Substitutions in a minibinder against the Xcc1710-like domain-containing protein

Target, Xcc1710-like domain-containing protein: MKLHHTVTEHLNQFASYGDGFVKVNDVRYEGSLIVTPEEIREWRPTRFETLTPDDFAVLLELKPELVLLGTGNALRFPHPRLTAALAAAHVGFDAMDTGAMCRTFNILTAESRRVIAVVLGG

Starting binder: DDAMERLLEEYRAVVRESAASAVRELRARGSSLPAKVERVAEELVEQGREYFRYYREQGGDPELRTKLASGMLIARAVFADALDEPDQ

Predicted structure:
Amino acid sequence: MKLHHTVTEHLNQFASYGDGFVKVNDVRYEGSLIVTPEEIREWRPTRFETLTPDDFAVLLELKPELVLLGTGNALRFPHPRLTAALAAAHVGFDAMDTGAMCRTFNILTAESRRVIAVVLGG
Amino acid sequence: DDAMERLLEEYRAVVRESAASAVRELRARGSSLPAKVERVAEELVEQGREYFRYYREQGGDPELRTKLASGMLIARAVFADALDEPDQ
Repeated sequence: MKLHHTVTEHLNQFASYGDGFVKVNDVRYEGSLIVTPEEIREWRPTRFETLTPDDFAVLLELKPELVLLGTGNALRFPHPRLTAALAAAHVGFDAMDTGAMCRTFNILTAESRRVIAVVLGG
Repeated sequence: DDAMERLLEEYRAVVRESAASAVRELRARGSSLPAKVERVAEELVEQGREYFRYYREQGGDPELRTKLASGMLIARAVFADALDEPDQ
């Protein structure tokens, strides 16, 4: 006898990425995003050069264990001053190219870590 | 000072060991990914150095501790992902 399977609730997963976009589950997004395991929200910054400390500080309300920033095809690290609020709250932070970020988010979410991805839109 | 220097060395060791383990497995499979893994590992080590420099000048040992600890977690995940990639 096969066990009855409930409808599986899917945590958000990055399905693919490309030039100027990410796909979360089956939906393509071209704007800047905040992606948590349960939610997808718009994120204010549109370019790396316009990042402000508040863009990271607002993420604390989502109570992350760590934050991953996807910076596009090239790895770029924001100045530590921009992410100081995260560090002061003992929230981990790292930046990586968007592909690595997508894969790392999926791995850490599958391990039940409370990871939040922030993606700059194109 | 000594405690944060030791933590930086632990971070570097975790990054290097995780990368070396992935490279050995990828080479055994004939994968083309070892060069990418080695490049990512060097970037992570350099990022750790840059944060160390910045926070040592600012008296920010708690911030540095947070960065290095999370970086070790992330390094392990990044290189485990490389082992799960199908060869192209």

All structures and changes in binding were predicted computationally, and none was confirmed by measurement.

(1) The Thr66Tyr variant was built from the starting design and was predicted to be a far weaker binder. Thr66, in binder helix 3, had rested against target His90 and Val91. With tyrosine there, the binder could not be placed reliably on the target, possibly because the large ring did not fit beside this target loop. The starting design remained the template, the best design so far and the basis for the next variant.

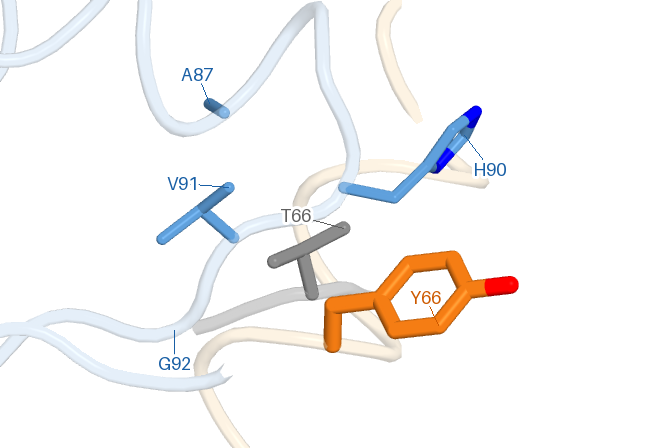
Thr66Tyr near target Ala87, His90, Val91 and Gly92, with the old side chain in gray, the new one in orange and target residues in blue. Only one of the repeated predictions is pictured each time, with dashes for its possible hydrogen bonds; the discussion ignores those that don't recur across predictions.

(2) Gln47Ile and Glu63Asp, made together, seemed to hurt predicted binding severely. Gln47 in binder helix 2 had lain against target Phe77, and Glu63 in helix 3 against target Ala87. The variant gave no dependable model of the complex. Both replacements have a shorter reach and may have fitted these surfaces poorly, but their effects could not be separated. Neither was kept.

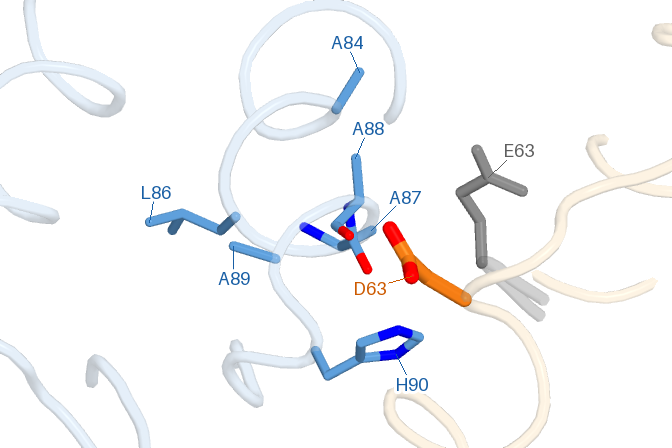
Glu63Asp, with the variant laid onto the template's pose, near target Ala84 and Leu86 through His90.

(3) Compared with the template, the variant carrying Leu44Arg and Pro62Glu was predicted to bind far more strongly. Neither original residue had made a consistent contact with the target. Arg44, in binder helix 2, lay against target Phe77, formed a salt bridge with Asp94 and hydrogen-bonded to the backbone of Ala95. Glu62, in helix 3, met target His90. The contacts suggested a larger contribution from Arg44, although neither substitution was tested alone. Both entered the template.

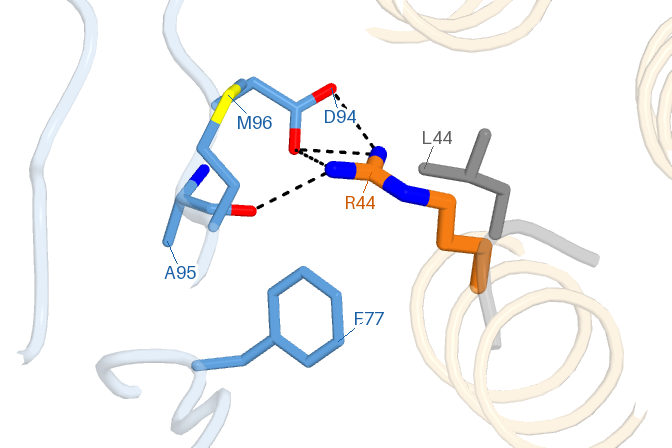
Leu44Arg with target Phe77, Asp94, Ala95 and Met96.

(4) The Tyr51Val variant, built from this template, was computed to bind neither more strongly nor more weakly. Tyr51 in binder helix 2 had covered target Pro80 and hydrogen-bonded to Thr83, whereas valine only grazed Pro80. Elsewhere, binder Ile74 gained contact with target Met96, and binder Lys67 lost its salt bridge to target Asp94. The ring and hydroxyl at position 51 appeared dispensable, but the substitution was not adopted.

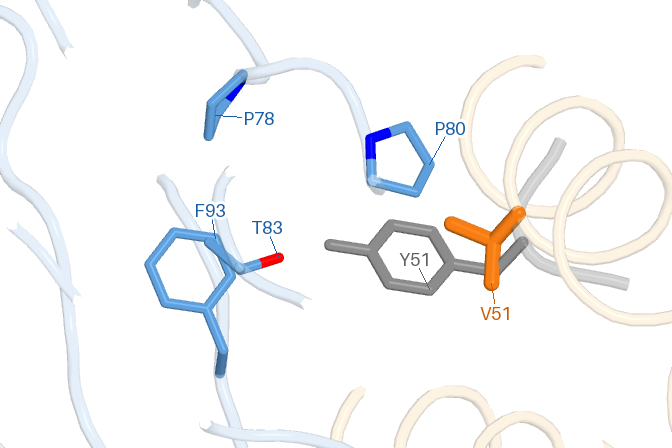
Tyr51Val with target Pro78, Pro80, Thr83 and Phe93.

(5) Tyr54Glu appeared to impair modelled binding greatly. Tyr54 in binder helix 2 had spanned target His79, Pro80 and Arg81, while glutamate found no lasting partner. The binder shifted, bringing its Ala77 against target Ile107 and Leu108. It also lost the Arg44 hydrogen bond to target Ala95 and the contacts of Gln47 and Tyr51 with target Phe77 and Pro80, respectively. The broad aromatic ring had probably helped seat helix 2, and Tyr54 was retained.

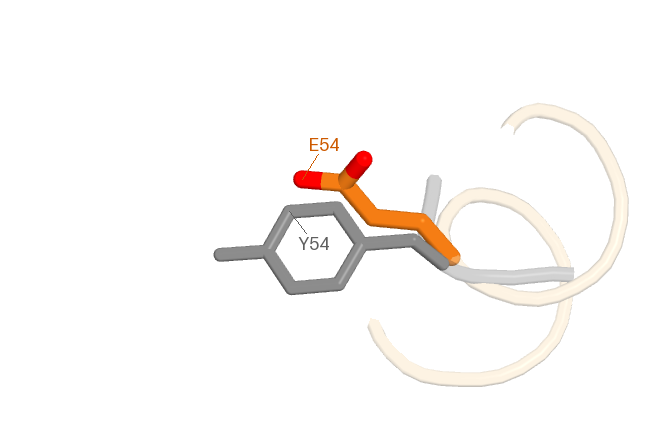
Tyr54Glu, with the old binder laid onto the new pose and no target residue close enough to be drawn.

(6) Against the template, Glu85Tyr was equivalent in predicted binding. Glu85, in the binder loop after helix 3, had formed a salt bridge with target Arg103. Tyrosine instead lay against that arginine, and binder Asp81 gained contact with target Ile107. The added packing may have offset the lost charge pair. The template was unchanged.

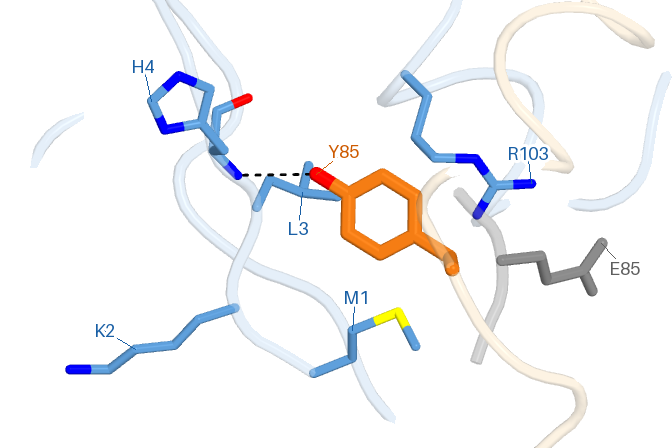
Glu85Tyr with target Met1 through His4 and Arg103.

(7) The Lys67Gln variant was derived from the template and was predicted to be the stronger binder. Lys67 in binder helix 3 had paired with target Asp94 and hydrogen-bonded to the backbone of Phe93. Glutamine gave up the salt bridge but bonded to the backbones of both Val91 and Phe93 and contacted Ala87. The hydrogen bond from binder Tyr51 to target Thr83 was lost. An amide can both donate and accept hydrogen bonds, which probably suited the exposed backbone along this target strand. Gln67 was carried forward.

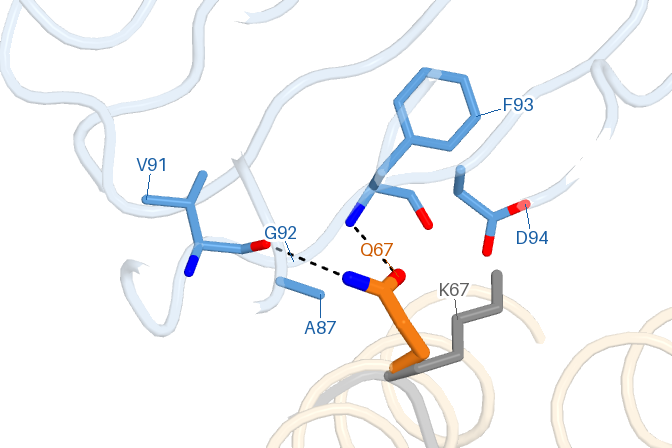
Lys67Gln with target Ala87 and Val91 through Asp94.

(8) Glu43Ala seemed not to matter for computed binding. Glu43 in binder helix 2 had leaned on target Leu75, and alanine only brushed Leu75 and Phe77. The original contact, between a charged side chain and a hydrophobic one, apparently contributed little. Glu43 stayed in the template.

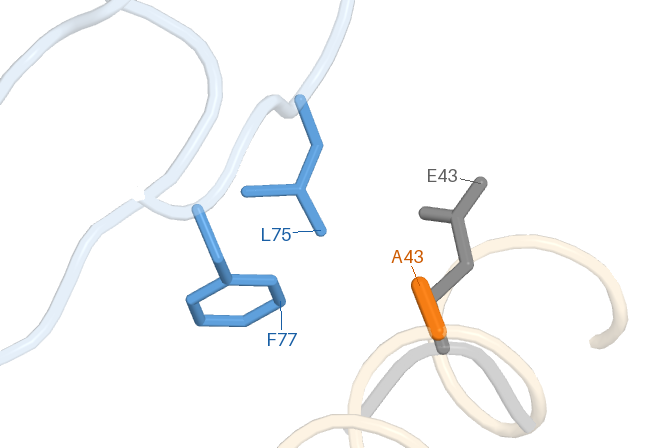
Glu43Ala with target Leu75 and Phe77.

(9) Relative to the template, Glu50Gln gave about the same predicted affinity. At this position in binder helix 2, both side chains made only marginal contact with target Pro80, so removing the charge broke no evident interaction. The substitution was set aside.

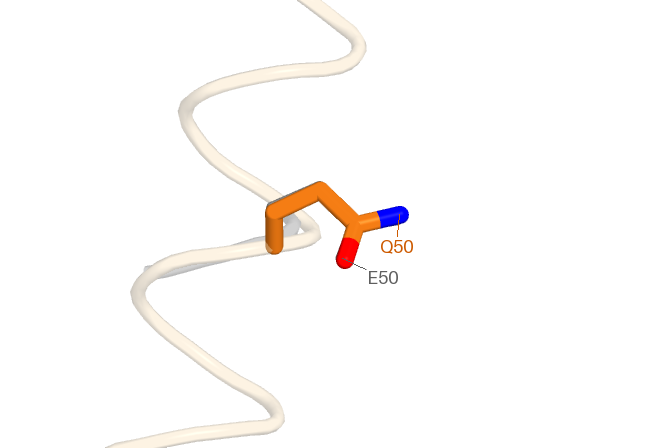
Glu50Gln, with no target residue close enough to be drawn.

(10) The Ile74Leu variant was modelled as neither a stronger nor a weaker binder than the template. Ile74 in binder helix 3 had sat on the target strands at Leu66, Leu68 and Asp94. Leucine kept Leu66 and Asp94 but exchanged Leu68 for Met96. This largely hydrophobic patch seemed to accept either isomer, and Ile74 was retained.

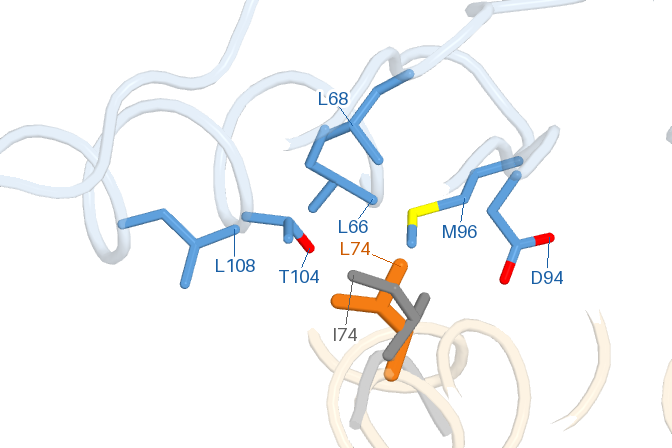
Ile74Leu with target Leu66, Leu68, Asp94, Met96, Thr104 and Leu108.

(11) Val40Thr had no apparent effect on predicted binding. Valine and the similarly shaped threonine both just reached target Leu75 from binder helix 2. The added hydroxyl was probably tolerated because it lay at the margin of the interface. The template kept Val40.

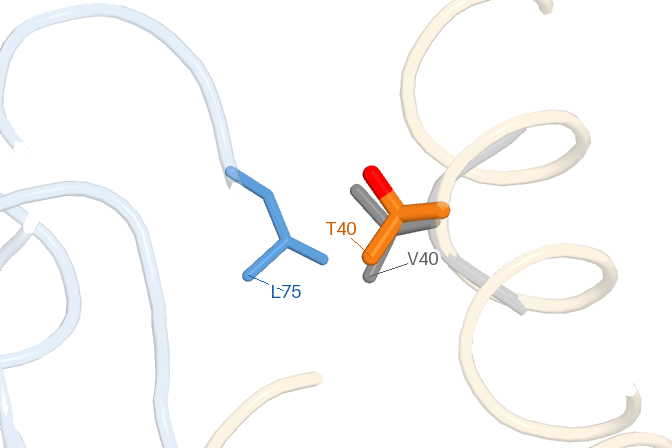
Val40Thr with target Leu75.

(12) Compared with the template, Lys36Ile combined with Glu62Asp was computed to bind far more weakly. Lys36 in binder helix 2 had formed a salt bridge with target Asp97, whereas isoleucine made no persistent contact. Position 62 in helix 3 skimmed target His90 with either acid. Binder Arg44 lost its contact with target Phe77 and its hydrogen bond to Ala95, and binder Val78 left target Met96. New contacts from binder Tyr51, Thr66 and Asp81 to target Phe77, His90 and Ile107, respectively, did not compensate. The lost salt bridge was a plausible cause but was not isolated. Both substitutions were dropped.

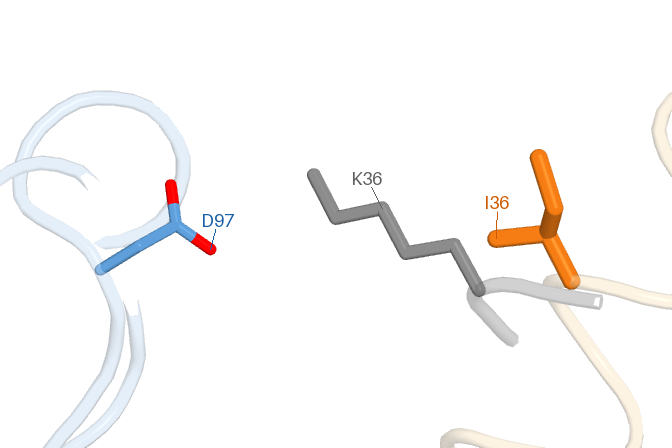
Lys36Ile with target Asp97.

(13) The Glu43Asp variant was built from the template and was expected to bind about equally well. Like alanine, the shorter acid only grazed target Leu75 and Phe77, where glutamate had rested on Leu75. Neither length nor charge seemed important at this binder position, and the template was unchanged.

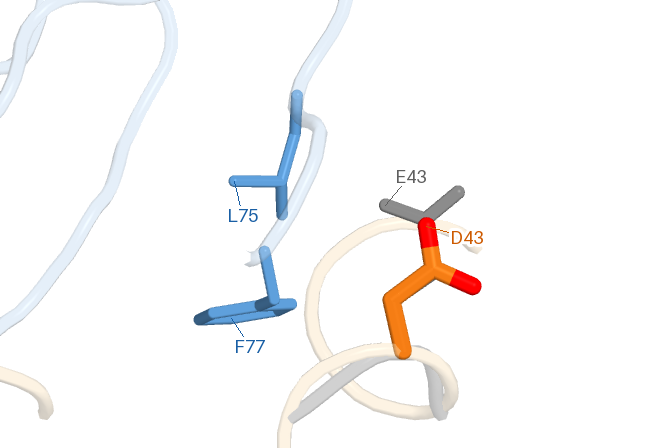
Glu43Asp with target Leu75 and Phe77.

(14) Asp81Ser seemed to help predicted binding. Asp81 in binder helix 3 had lain against target Arg103 and formed a salt bridge with it. Serine stayed against the arginine and hydrogen-bonded to it through both side chain and backbone. Binder Ala77 and Val78 gained contacts with target Leu108 and Thr104, respectively, while binder Arg44 lost contact with target Phe77. The smaller residue may have let helix 3 settle more closely against this target helix. Ser81 was incorporated into the template.

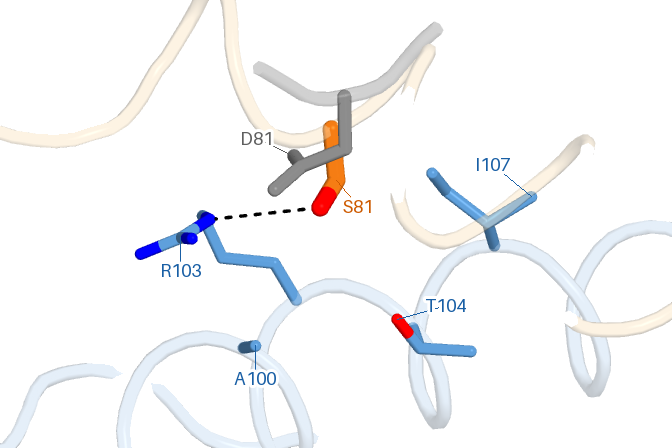
Asp81Ser with target Ala100, Arg103, Thr104 and Ile107.

(15) Against this template, Glu63Asp together with Glu85Phe was far weaker in modelled binding. Binder position 63 still touched target Ala87, and position 85 still lay against target Arg103 but without its salt bridge. Also lost were the salt bridge from binder Lys36 to target Asp97 and the backbone hydrogen bond from binder Ser81 to Arg103. Glu63Asp was suspect because it also occurred in variant 2 and because position 85 had tolerated tyrosine. That tolerance was seen on an earlier template, however, and neither substitution was tested alone. Neither was kept.

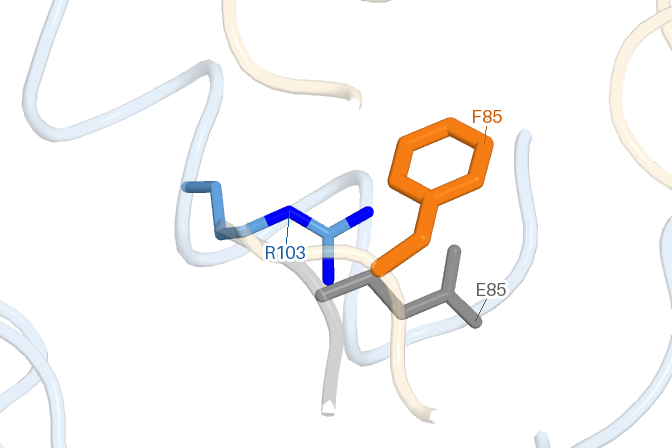
Glu85Phe with target Arg103.

(16) The Tyr51Leu variant was predicted to bind neither better nor worse than the template. Leucine preserved the contact between binder helix 2 and target Pro80. Together with the valine variant, this suggested that an aliphatic side chain sufficed here. Tyr51 was left in place.

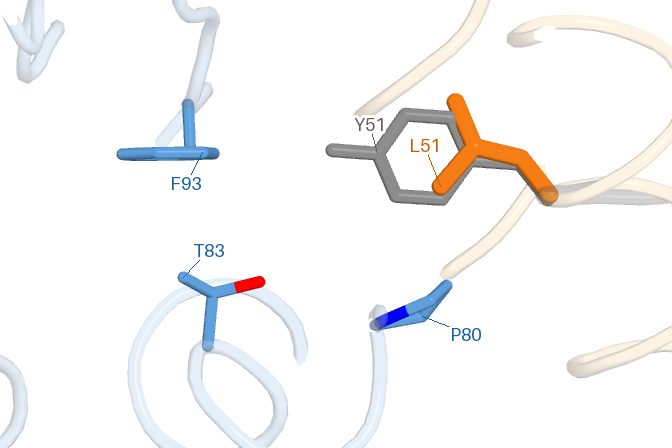
Tyr51Leu with target Pro80, Thr83 and Phe93.

(17) Val78Gly appeared to make no difference to computed binding. Val78 in binder helix 3 had fitted against target Met96 and Thr104, which glycine scarcely reached. Binder Leu73 gained contact with target Leu108, and binder Ile74 with Met96, so neighboring side chains may have made up for the loss. The template kept Val78.

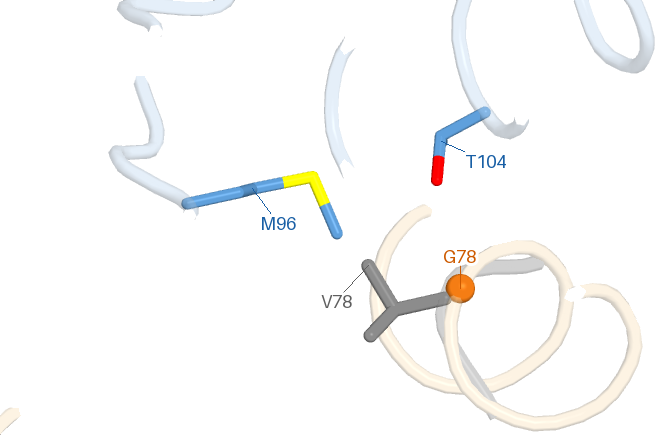
Val78Gly with target Met96 and Thr104.

(18) Relative to the template, Tyr55Gln was predicted to bind more weakly. Tyr55 in binder helix 2 had pressed against target Ala87, while glutamine made only glancing contact with Pro80 and Ala87. Binder Lys36 also lost its salt bridge to target Asp97, Glu43 its contact with target Leu75, and Ser81 a hydrogen bond to target Arg103. These distant losses suggested that the ring helped steady the wider interface. The substitution was rejected.

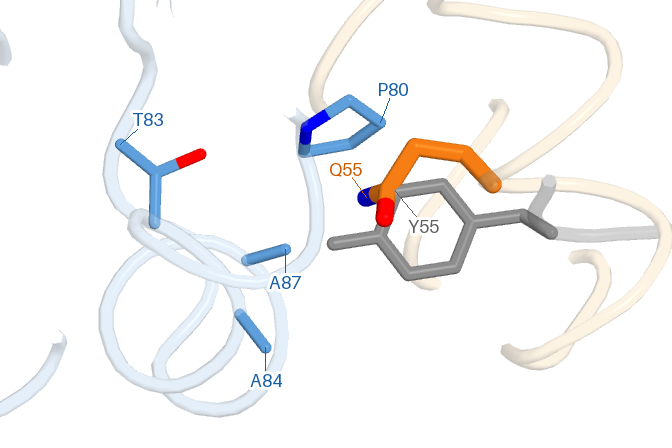
Tyr55Gln with target Pro80, Thr83, Ala84 and Ala87.

(19) The Arg44Tyr variant was built from the template and matched it in predicted binding. Arg44 in binder helix 2 had paired with target Asp94 and hydrogen-bonded to the backbone of Ala95. Tyrosine kept that hydrogen bond and traded the salt bridge for packing against target Leu75 and Phe77. Reaching the target backbone may therefore have mattered more than carrying a charge. Arg44 was retained.

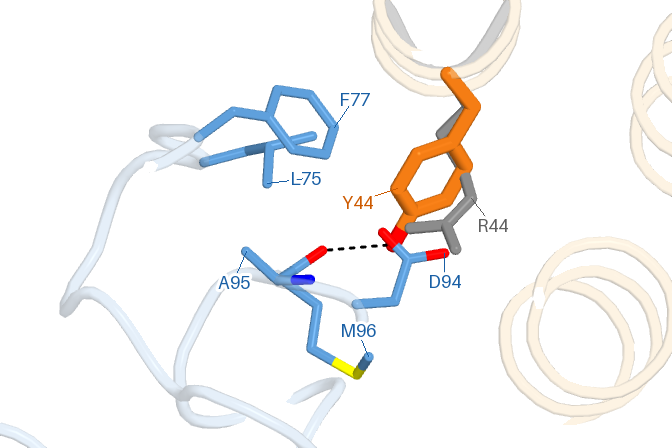
Arg44Tyr with target Leu75, Phe77, Asp94, Ala95 and Met96.

The best design was variant 14, which carried Leu44Arg, Pro62Glu, Lys67Gln and Asp81Ser. It was predicted to bind far more strongly than the starting design, and its interface was modelled with confidence.

Final binder: DDAMERLLEEYRAVVRESAASAVRELRARGSSLPAKVERVAEERVEQGREYFRYYREQGGDEELRTQLASGMLIARAVFASALDEPDQ

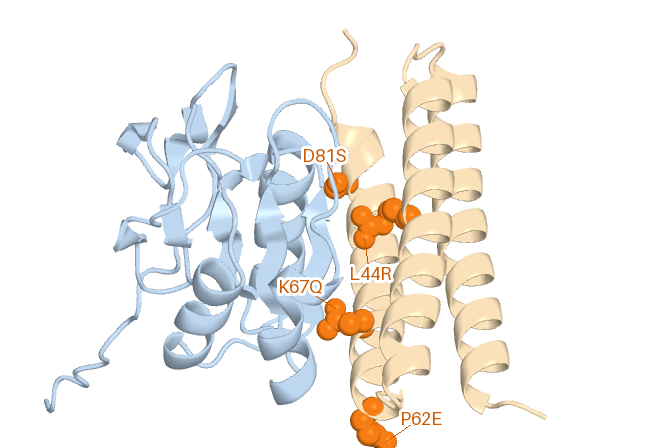
The final complex, with the target in pale blue, the binder in pale orange and side chains that differ from the start as orange spheres.

Overall, the predictions favored a binder that hydrogen-bonded to the target backbone at Val91, Phe93 and Ala95, using glutamine at binder position 67 and a long donor, arginine or tyrosine, at 44. They also favored tyrosine at 54 over target His79 to Arg81, tyrosine at 55 against target Ala87, and a small, polar serine at 81 beside target Arg103. Isoleucine or leucine at 74 covered the hydrophobic patch around target Leu66. Binder positions 40, 43, 50, 51, 78 and 85 tolerated the single substitutions tried.

The predictions argued against a bulky ring at binder position 66 and against replacing the rings at 54 and 55 with flexible polar side chains. Less certainly, since the evidence came from paired substitutions, they favored keeping binder Lys36 opposite target Asp97, along with binder Gln47, Glu62 and Glu63.